The target is a Nudix hydrolase domain-containing protein from Bacillota.

Target sequence: MKFWLLNHEATIEDLNKFKFSNKKIGVIAHIENNNGEILLQQRGIKSRDENGLYEYIGGKVDPEDSSFKDAIIREIKEEAGSDLKLEVSDSKGIYHCCKNNVNWIFVIYIVKYIEGEIKIMEPDKCQGYKFCKIDDALNSELVTESCKFLIESIRDNILCM

Starting binder sequence: GPHDGPPVFVEVDEDMPIAELEEQFRRGRELLADDPEAAREYDAKAERTVRFLRRYQRRKRAQ

In silico complex, binder last:
Amino acid sequence: MKFWLLNHEATIEDLNKFKFSNKKIGVIAHIENNNGEILLQQRGIKSRDENGLYEYIGGKVDPEDSSFKDAIIREIKEEAGSDLKLEVSDSKGIYHCCKNNVNWIFVIYIVKYIEGEIKIMEPDKCQGYKFCKIDDALNSELVTESCKFLIESIRDNILCM
Amino acid sequence: GPHDGPPVFVEVDEDMPIAELEEQFRRGRELLADDPEAAREYDAKAERTVRFLRRYQRRKRAQ
């Protein structure tokens, strides 16, 4: 697992500097409520993928997205509810992981949950949502190691805004 | 403005030697020689990042 620190909002030009084979570009969100709890999504249906693990909300950037920020807003609303009110910070963090010979490059957003009902909008991909205290998430065997790495880095102001 | 300066890219790998991370910060720091405020912010981030990676690697070994 790797990440990069920027001193500016992440751009497509920054991501294009990475010369990975089979590269895909995505967005992920570290979402906090007013109590400092983070929103985690339980992985969907497939048992062979060690399902039931919790991770960040995220997804692919679509050709129709006007920006990475628009992409993460769209992903959160599509997966967790169209009526959510969110505040999205500029991103300065880029995360790389390789899964099944695909090199994912994610732009990482810090998001403040303001209000709205969290809903399971895609029940074939998501089994549920949980607001977790950060320490509980870091000590849970049900949270992915990649997610824990990012949670800890954000808690320590490494992926800062 | 502070966002108009050159981009500072630092790579953090969960398994990288701490000395390699420190060297990356040292090289990136040289780009800020003429901007003392940006340099202080950069040094503070470098210190936090090294401390985070040391702690993460130590915890992972103890698992």

All structures and binding outcomes below are computed predictions, not measurements.

## Trial 1: E14→I

Binder E14 lies in the loop after the first strand, where it hydrogen-bonds with target M1 and rests against M1 and F149. With E14→I, predicted affinity is about the same. Isoleucine keeps the packing and the backbone-to-backbone bond but gives up a further hydrogen bond to the M1 backbone. Its hydrophobic surface may offset that loss. The starting design remains the parent, the best design so far and the base for the next mutation.

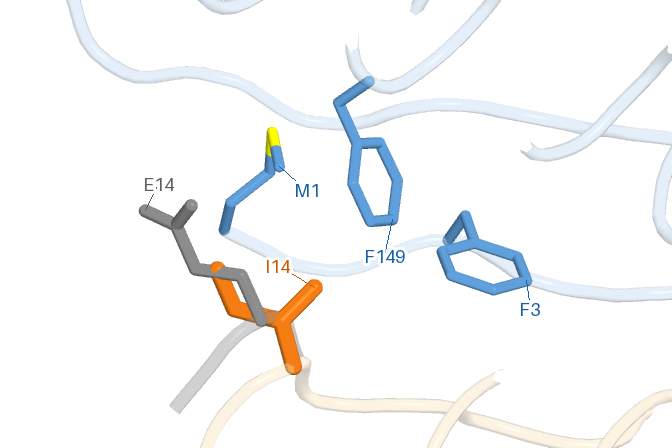
Binder E14→I beside target M1, F3 and F149, with the old side chain in gray, the new one in orange and target residues in blue. Only one of the repeated predictions is pictured each time, with dashes for its possible hydrogen bonds; only those that persist from model to model count as bonds in the text.

## Trial 2: E11→K + K45→E + Y56→F

On the binder's strand, E11 forms a salt bridge with target K2 and both hydrogen-bonds to and packs against W4. In the second helix, K45 only grazes target L5, I158 and C160, while Y56 leans on F149.

The combination is predicted to impair binding severely, and no reliable bound arrangement emerges. Placing a lysine opposite target K2 could turn attraction into repulsion, but the other mutations may share the blame. None is kept.

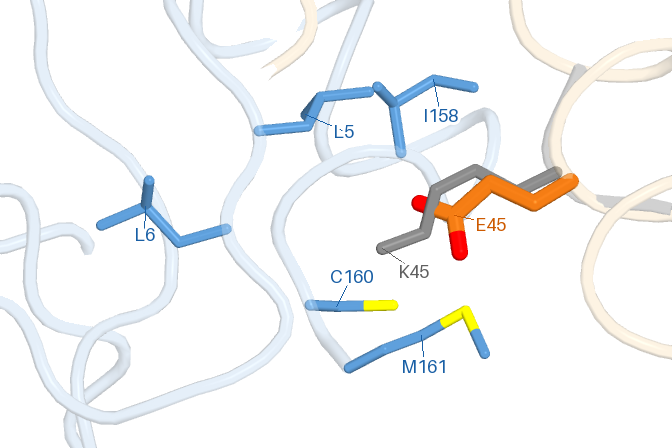
Binder K45→E with target L5, L6, I158, C160 and M161.

## Trial 3: F9→I

Binder F9, on the strand, lies against target W4 and L6. Replacing it with isoleucine leaves the modelled interaction essentially unchanged. I9 still touches W4 but no longer L6, which suggests that an aromatic ring is not essential here. The parent keeps F9.

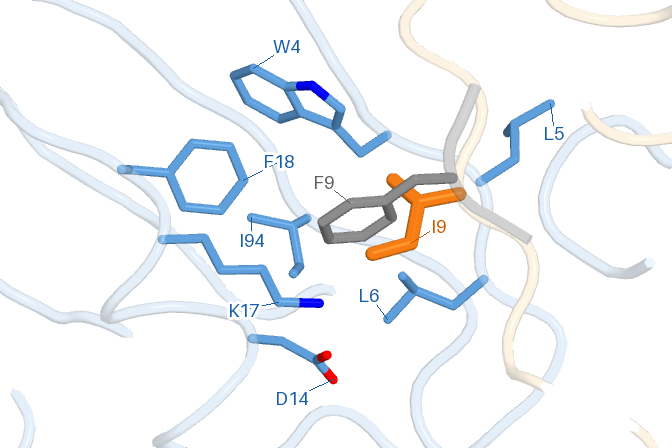
Binder F9→I among target W4, L5, L6, D14, K17, F18 and I94.

## Trial 4: V10→I + D15→E + K45→Q

Binder V10 pairs its backbone with that of target L5. D15, in a loop, has no lasting contact, and K45 is the helix residue that brushes L5, I158 and C160.

Predicted affinity is higher, and this variant becomes the parent. I10 preserves the strand pairing and E15 stays off the target. Q45 now hydrogen-bonds to the backbone of target I158 and packs against M161. Elsewhere, binder V12 gains contact with L5, while binder R55 loses its salt bridge to E152. A neutral amide plausibly suits this largely hydrophobic patch better than a charge, although the glutamine's share of the gain is not isolated.

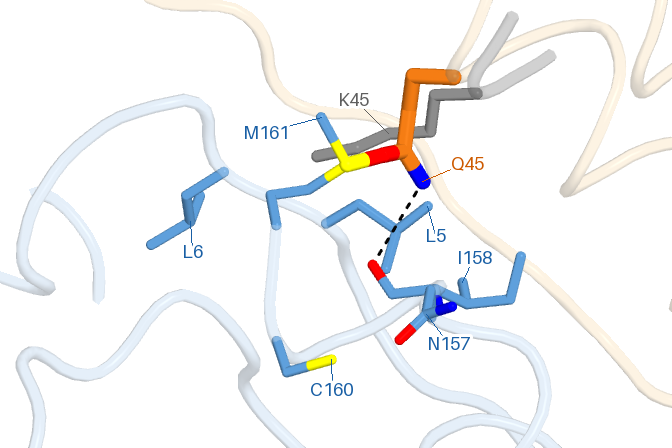
Binder K45→Q near target L5, L6, N157, I158, C160 and M161.

## Trial 5: E14→S

Binder E14 still sits against target M1 and F149, hydrogen-bonded to the M1 backbone. The modelled interaction gets stronger with E14→S, which is carried forward.

Serine makes the same kinds of contact as glutamate, and farther along the chain binder V8 gains a backbone-to-backbone bond with target N7. The local contacts do not explain the gain. Perhaps a small, uncharged side chain fits the end of the strand more easily.

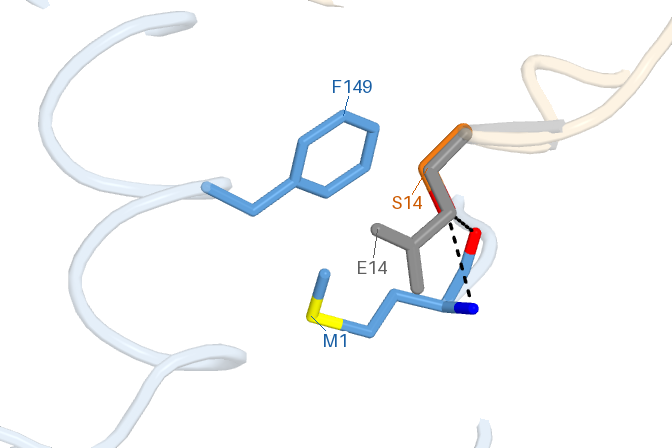
Binder E14→S next to target M1 and F149.

## Trial 6: S14→I

The mutation replaces the binder serine that bonds to target M1 and touches F149. It is predicted to impair binding, so S14 stays.

As in trial 1, isoleucine retains the packing and main-chain pairing but lacks the additional hydrogen bond to M1. The salt bridge from binder D13 to target K2 also disappears, though binder E11 gains one. Because glutamate made the additional bond and fared no better than isoleucine, serine's advantage probably involves its small size as well as its polarity.

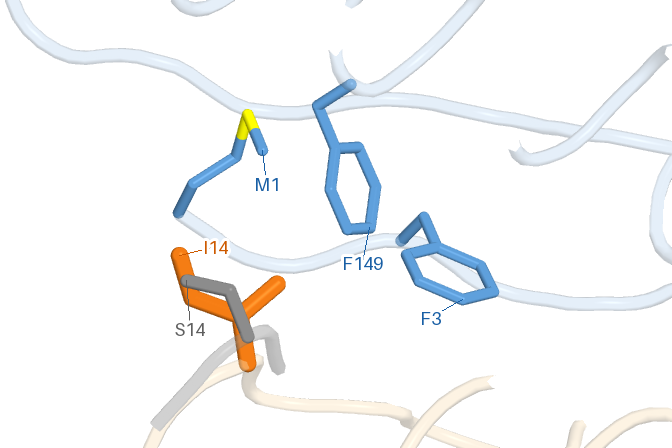
Binder S14→I with target M1, F3 and F149.

## Trial 7: Y56→S

Binder Y56 projects from the second helix onto target F149. Predicted affinity is lower with serine in its place. S56 still touches F149 and even adds a hydrogen bond to E152, but it offers far less surface than an aromatic ring. An exposed polar bond likely cannot make up for that. Y56 is retained.

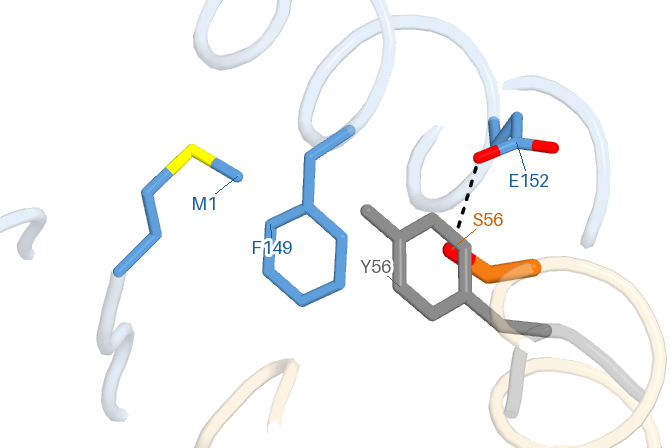
Binder Y56→S near target M1, F149 and E152.

## Trial 8: V12→P

Binder V12 pairs its backbone with target F3 and packs against F3 and L5. With proline here, the modelled interaction gets much weaker, and the binder has no dependable placement on the target. Proline lacks a backbone NH and restricts the chain's geometry, so it probably disrupts the strand pairing. The mutation is discarded.

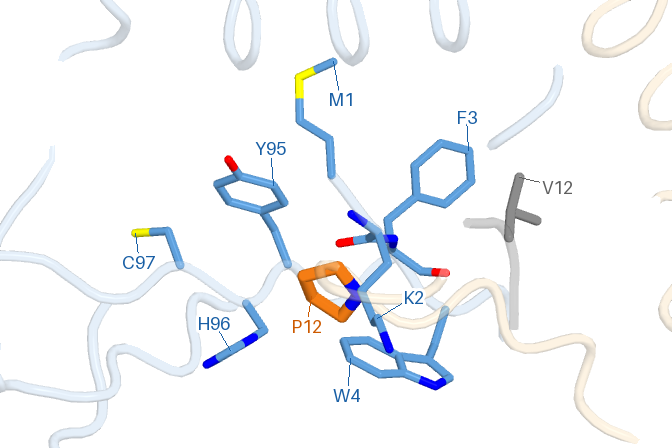
Binder V12→P, with the variant laid onto the earlier design's pose, beside target M1, K2, F3, W4, Y95, H96 and C97.

## Trial 9: V8→M

Binder V8, in the loop just before the strand, touches target N7 and makes backbone hydrogen bonds with it. V8→M is predicted to improve binding and joins the parent.

M8 loses the backbone-to-backbone bond but remains hydrogen-bonded to N7, and its packing extends to L5 and L6. Binder F9 also reaches target D14 and K17, while binder E11 trades its hydrogen bond to W4 for a salt bridge with K2. The longer, flexible side chain may help by covering the leucines, or by letting its neighbours settle differently.

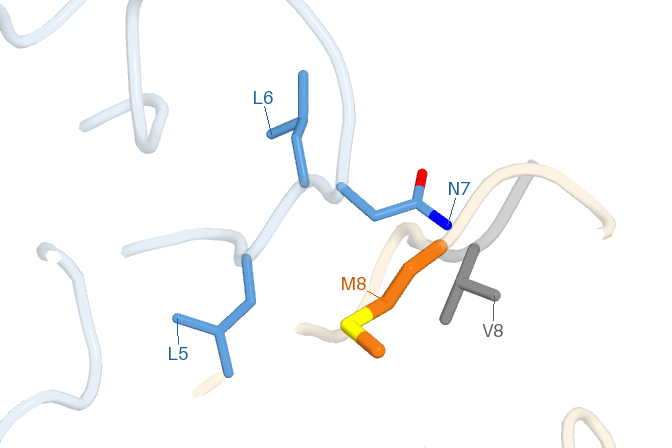
Binder V8→M alongside target L5, L6 and N7.

## Trial 10: P7→L + E11→V + R59→H

Binder P7 rests on target H8, and E11 bridges to K2 while lying against W4. R59, late in the second helix, forms a salt bridge with target E152.

Predicted affinity is far lower, and the binder shifts position. L7 now touches target N7, V11 meets M1, F18 and I94, and H59 makes no stable contact. Binder V12 forms new backbone bonds with target I94 and H96. Losing the charge pairs may free the strand to slip, but the mutations cannot be judged separately. The parent stands.

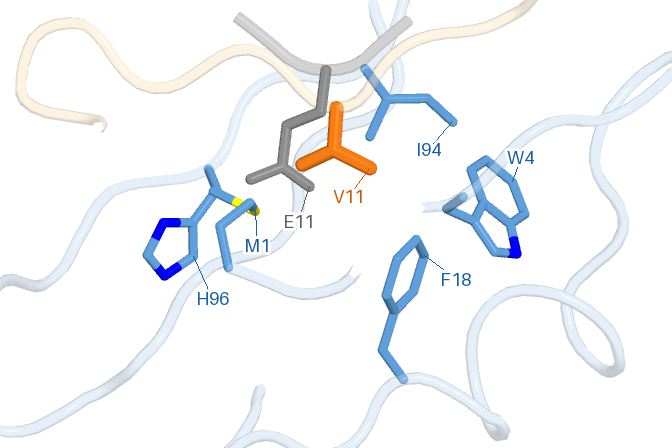
Binder E11→V, with the old binder laid onto the new pose, among target M1, W4, F18, I94 and H96.

## Trial 11: E11→D

This mutation shortens the binder side chain that contacts target K2 and W4, while preserving its charge. It is predicted to impair binding sharply and is not kept.

D11 still forms a salt bridge with K2 but no longer packs on W4. The binder moves, with its M8 leaving target N7 and pairing with L5. Negative charge alone is evidently insufficient. Glutamate's extra length probably lets it engage both K2 and W4, holding the strand in register.

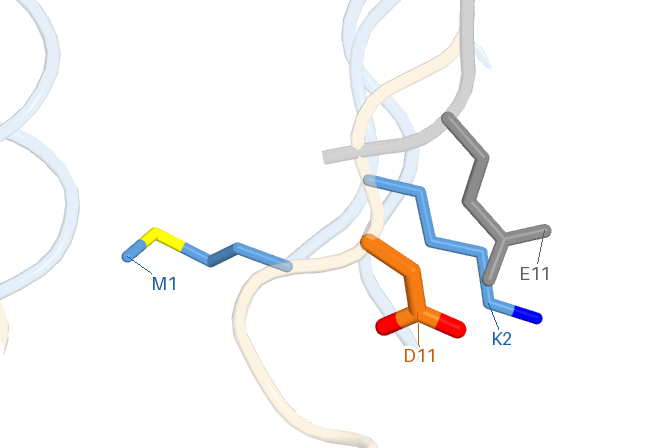
Binder E11→D, with the old binder laid onto the new pose, beside target M1 and K2.

## Trial 12: M8→V + F9→M + F52→W

Binder M8 covers target L5, L6 and N7, and F9 touches W4, L6, D14, K17, F18 and I94. From the second helix, F52 sits among target F3, F149, E152, S153, D156 and I158.

Together the mutations make little difference to predicted affinity, and the parent is unchanged. V8 packs only on N7, and M9 on W4, L6 and D14. W52 keeps most of the phenylalanine's contacts, loses E152 and adds a hydrogen bond to D156. Gains in the helix might be cancelling losses along the strand.

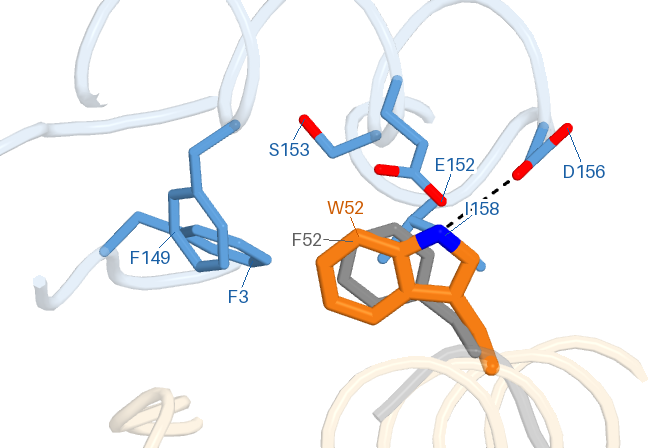
Binder F52→W surrounded by target F3, F149, E152, S153, D156 and I158.

## Trial 13: F9→M + D35→Y + F52→W

Binder F9 and F52 start from the same contacts, around target W4 and L6 and around F3 and F149 respectively. D35, in the loop between the binder's helices, has no persistent target contact.

The modelled interaction gets stronger, making this the new parent. M9 packs against L6 and F18, and Y35 stays clear of the target. W52 retains all the phenylalanine's partners and hydrogen-bonds to D156. Binder E11 regains its bond to W4, and binder Y56 reaches E152. Tryptophan seems suited to a hydrophobic site with an acidic rim, since its ring carries an NH donor. However, M9 and W52 were both present in trial 12 without a net gain, so no single mutation can take the credit.

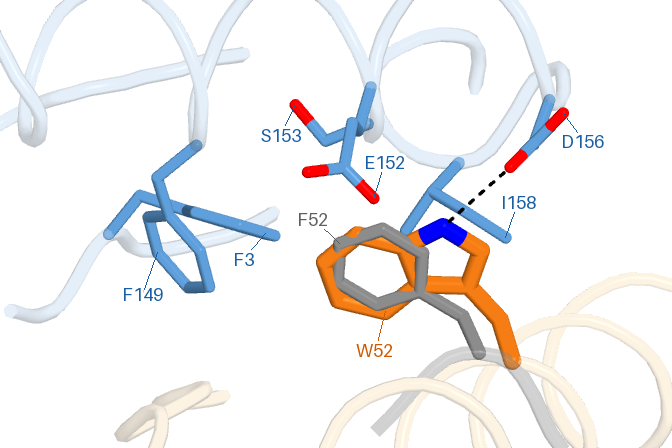
Binder F52→W with target F3, F149, E152, S153, D156 and I158.

## Trial 14: R27→Q + A39→V + R54→E

Binder R27 is in the first helix, and A39 and R54 are in the second. None has a steady contact with the target. The modelled interaction is about as strong after the mutations as before. The new side chains also stay off the interface, which likely explains why even a charge reversal is tolerated. They are not carried forward.

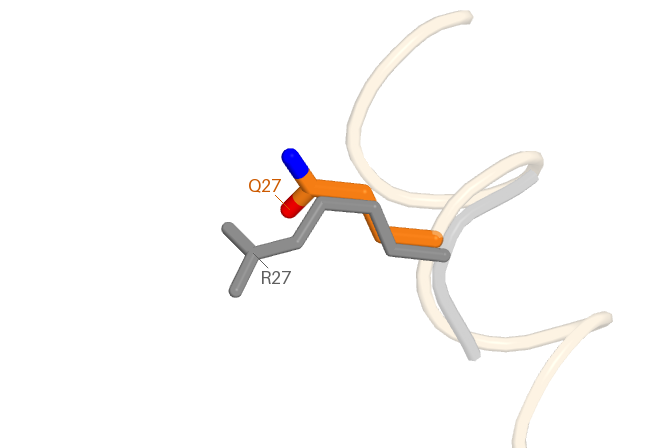
Binder R27→Q, with no target residue close enough to be drawn.

## Trial 15: M8→V

In the current parent, binder M8 packs on and hydrogen-bonds with target N7, but no longer covers L5 and L6. Restoring valine has no clear effect on predicted binding, and M8 stays.

V8 makes the same contacts with N7. Binder M9 gains target W4 and D14, while binder K60 loses a salt bridge to E145. The advantage of methionine in trial 9 thus appears to depend on the surrounding sequence. This variant also differs from that of trial 12 only by Y35, hinting at an indirect effect of that residue which the contacts do not explain.

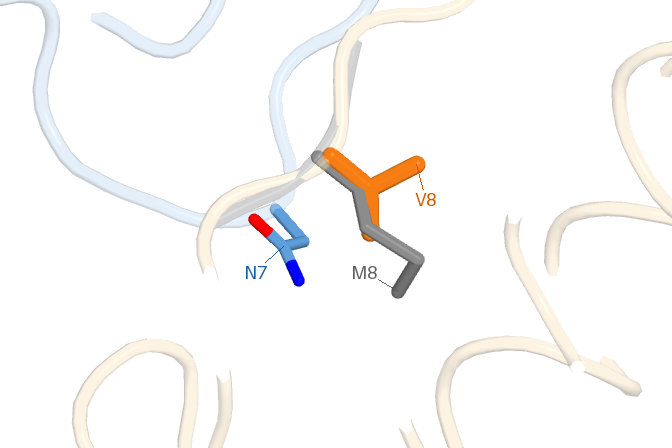
Binder M8→V beside target N7.

## Trial 16: A33→R

Binder A33 lies in the loop between the helices and makes no regular contact with the target. Predicted affinity holds level with A33→R. The arginine finds no target partner either, so its charge presumably adds nothing to the interface. The parent keeps alanine.

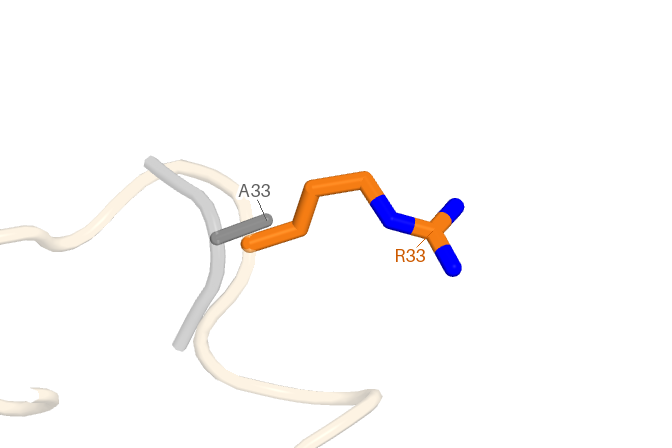
Binder A33→R, with no target residue near enough to be shown.

## The best design and what the target favors

The best design is the variant from trial 13, whose predicted binding is far stronger than that of the start and whose modelled interface is confident. It carries V8→M + F9→M + V10→I + E14→S + D15→E + D35→Y + K45→Q + F52→W.

Final binder sequence: GPHDGPPMMIEVDSEMPIAELEEQFRRGRELLADYPEAAREYDAQAERTVRWLRRYQRRKRAQ

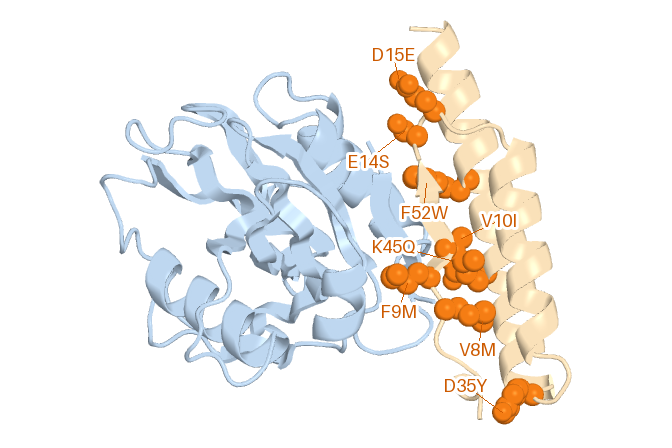
The whole final complex, with the target in pale blue, the binder in pale orange and side chains that differ from the start as orange spheres.

The predictions favor a binder whose residues 8 to 14 run along target M1 to N7, with backbone pairing from positions 10 and 12. Position 11 is best as glutamate, long enough to engage both K2 and W4, with binder D13 also meeting K2. Position 14 prefers small, polar serine to glutamate or isoleucine. Positions 8 and 9 accept several hydrophobic side chains.

On the second helix, the favored designs place a large aromatic residue at 52 against target F3, F149 and I158, and another at 56 against F149. Q45 and R48 bond to the target's backbone at I158 and N157, while R59 and K60 pair with target E152 and E145, though these contacts were not tested individually.

The predictions argue against proline at 12, shrinking 56 to serine and replacing the glutamate at 11, even with aspartate. The mutations tried at 27, 33, 39 and 54, away from the interface, offer no predicted benefit.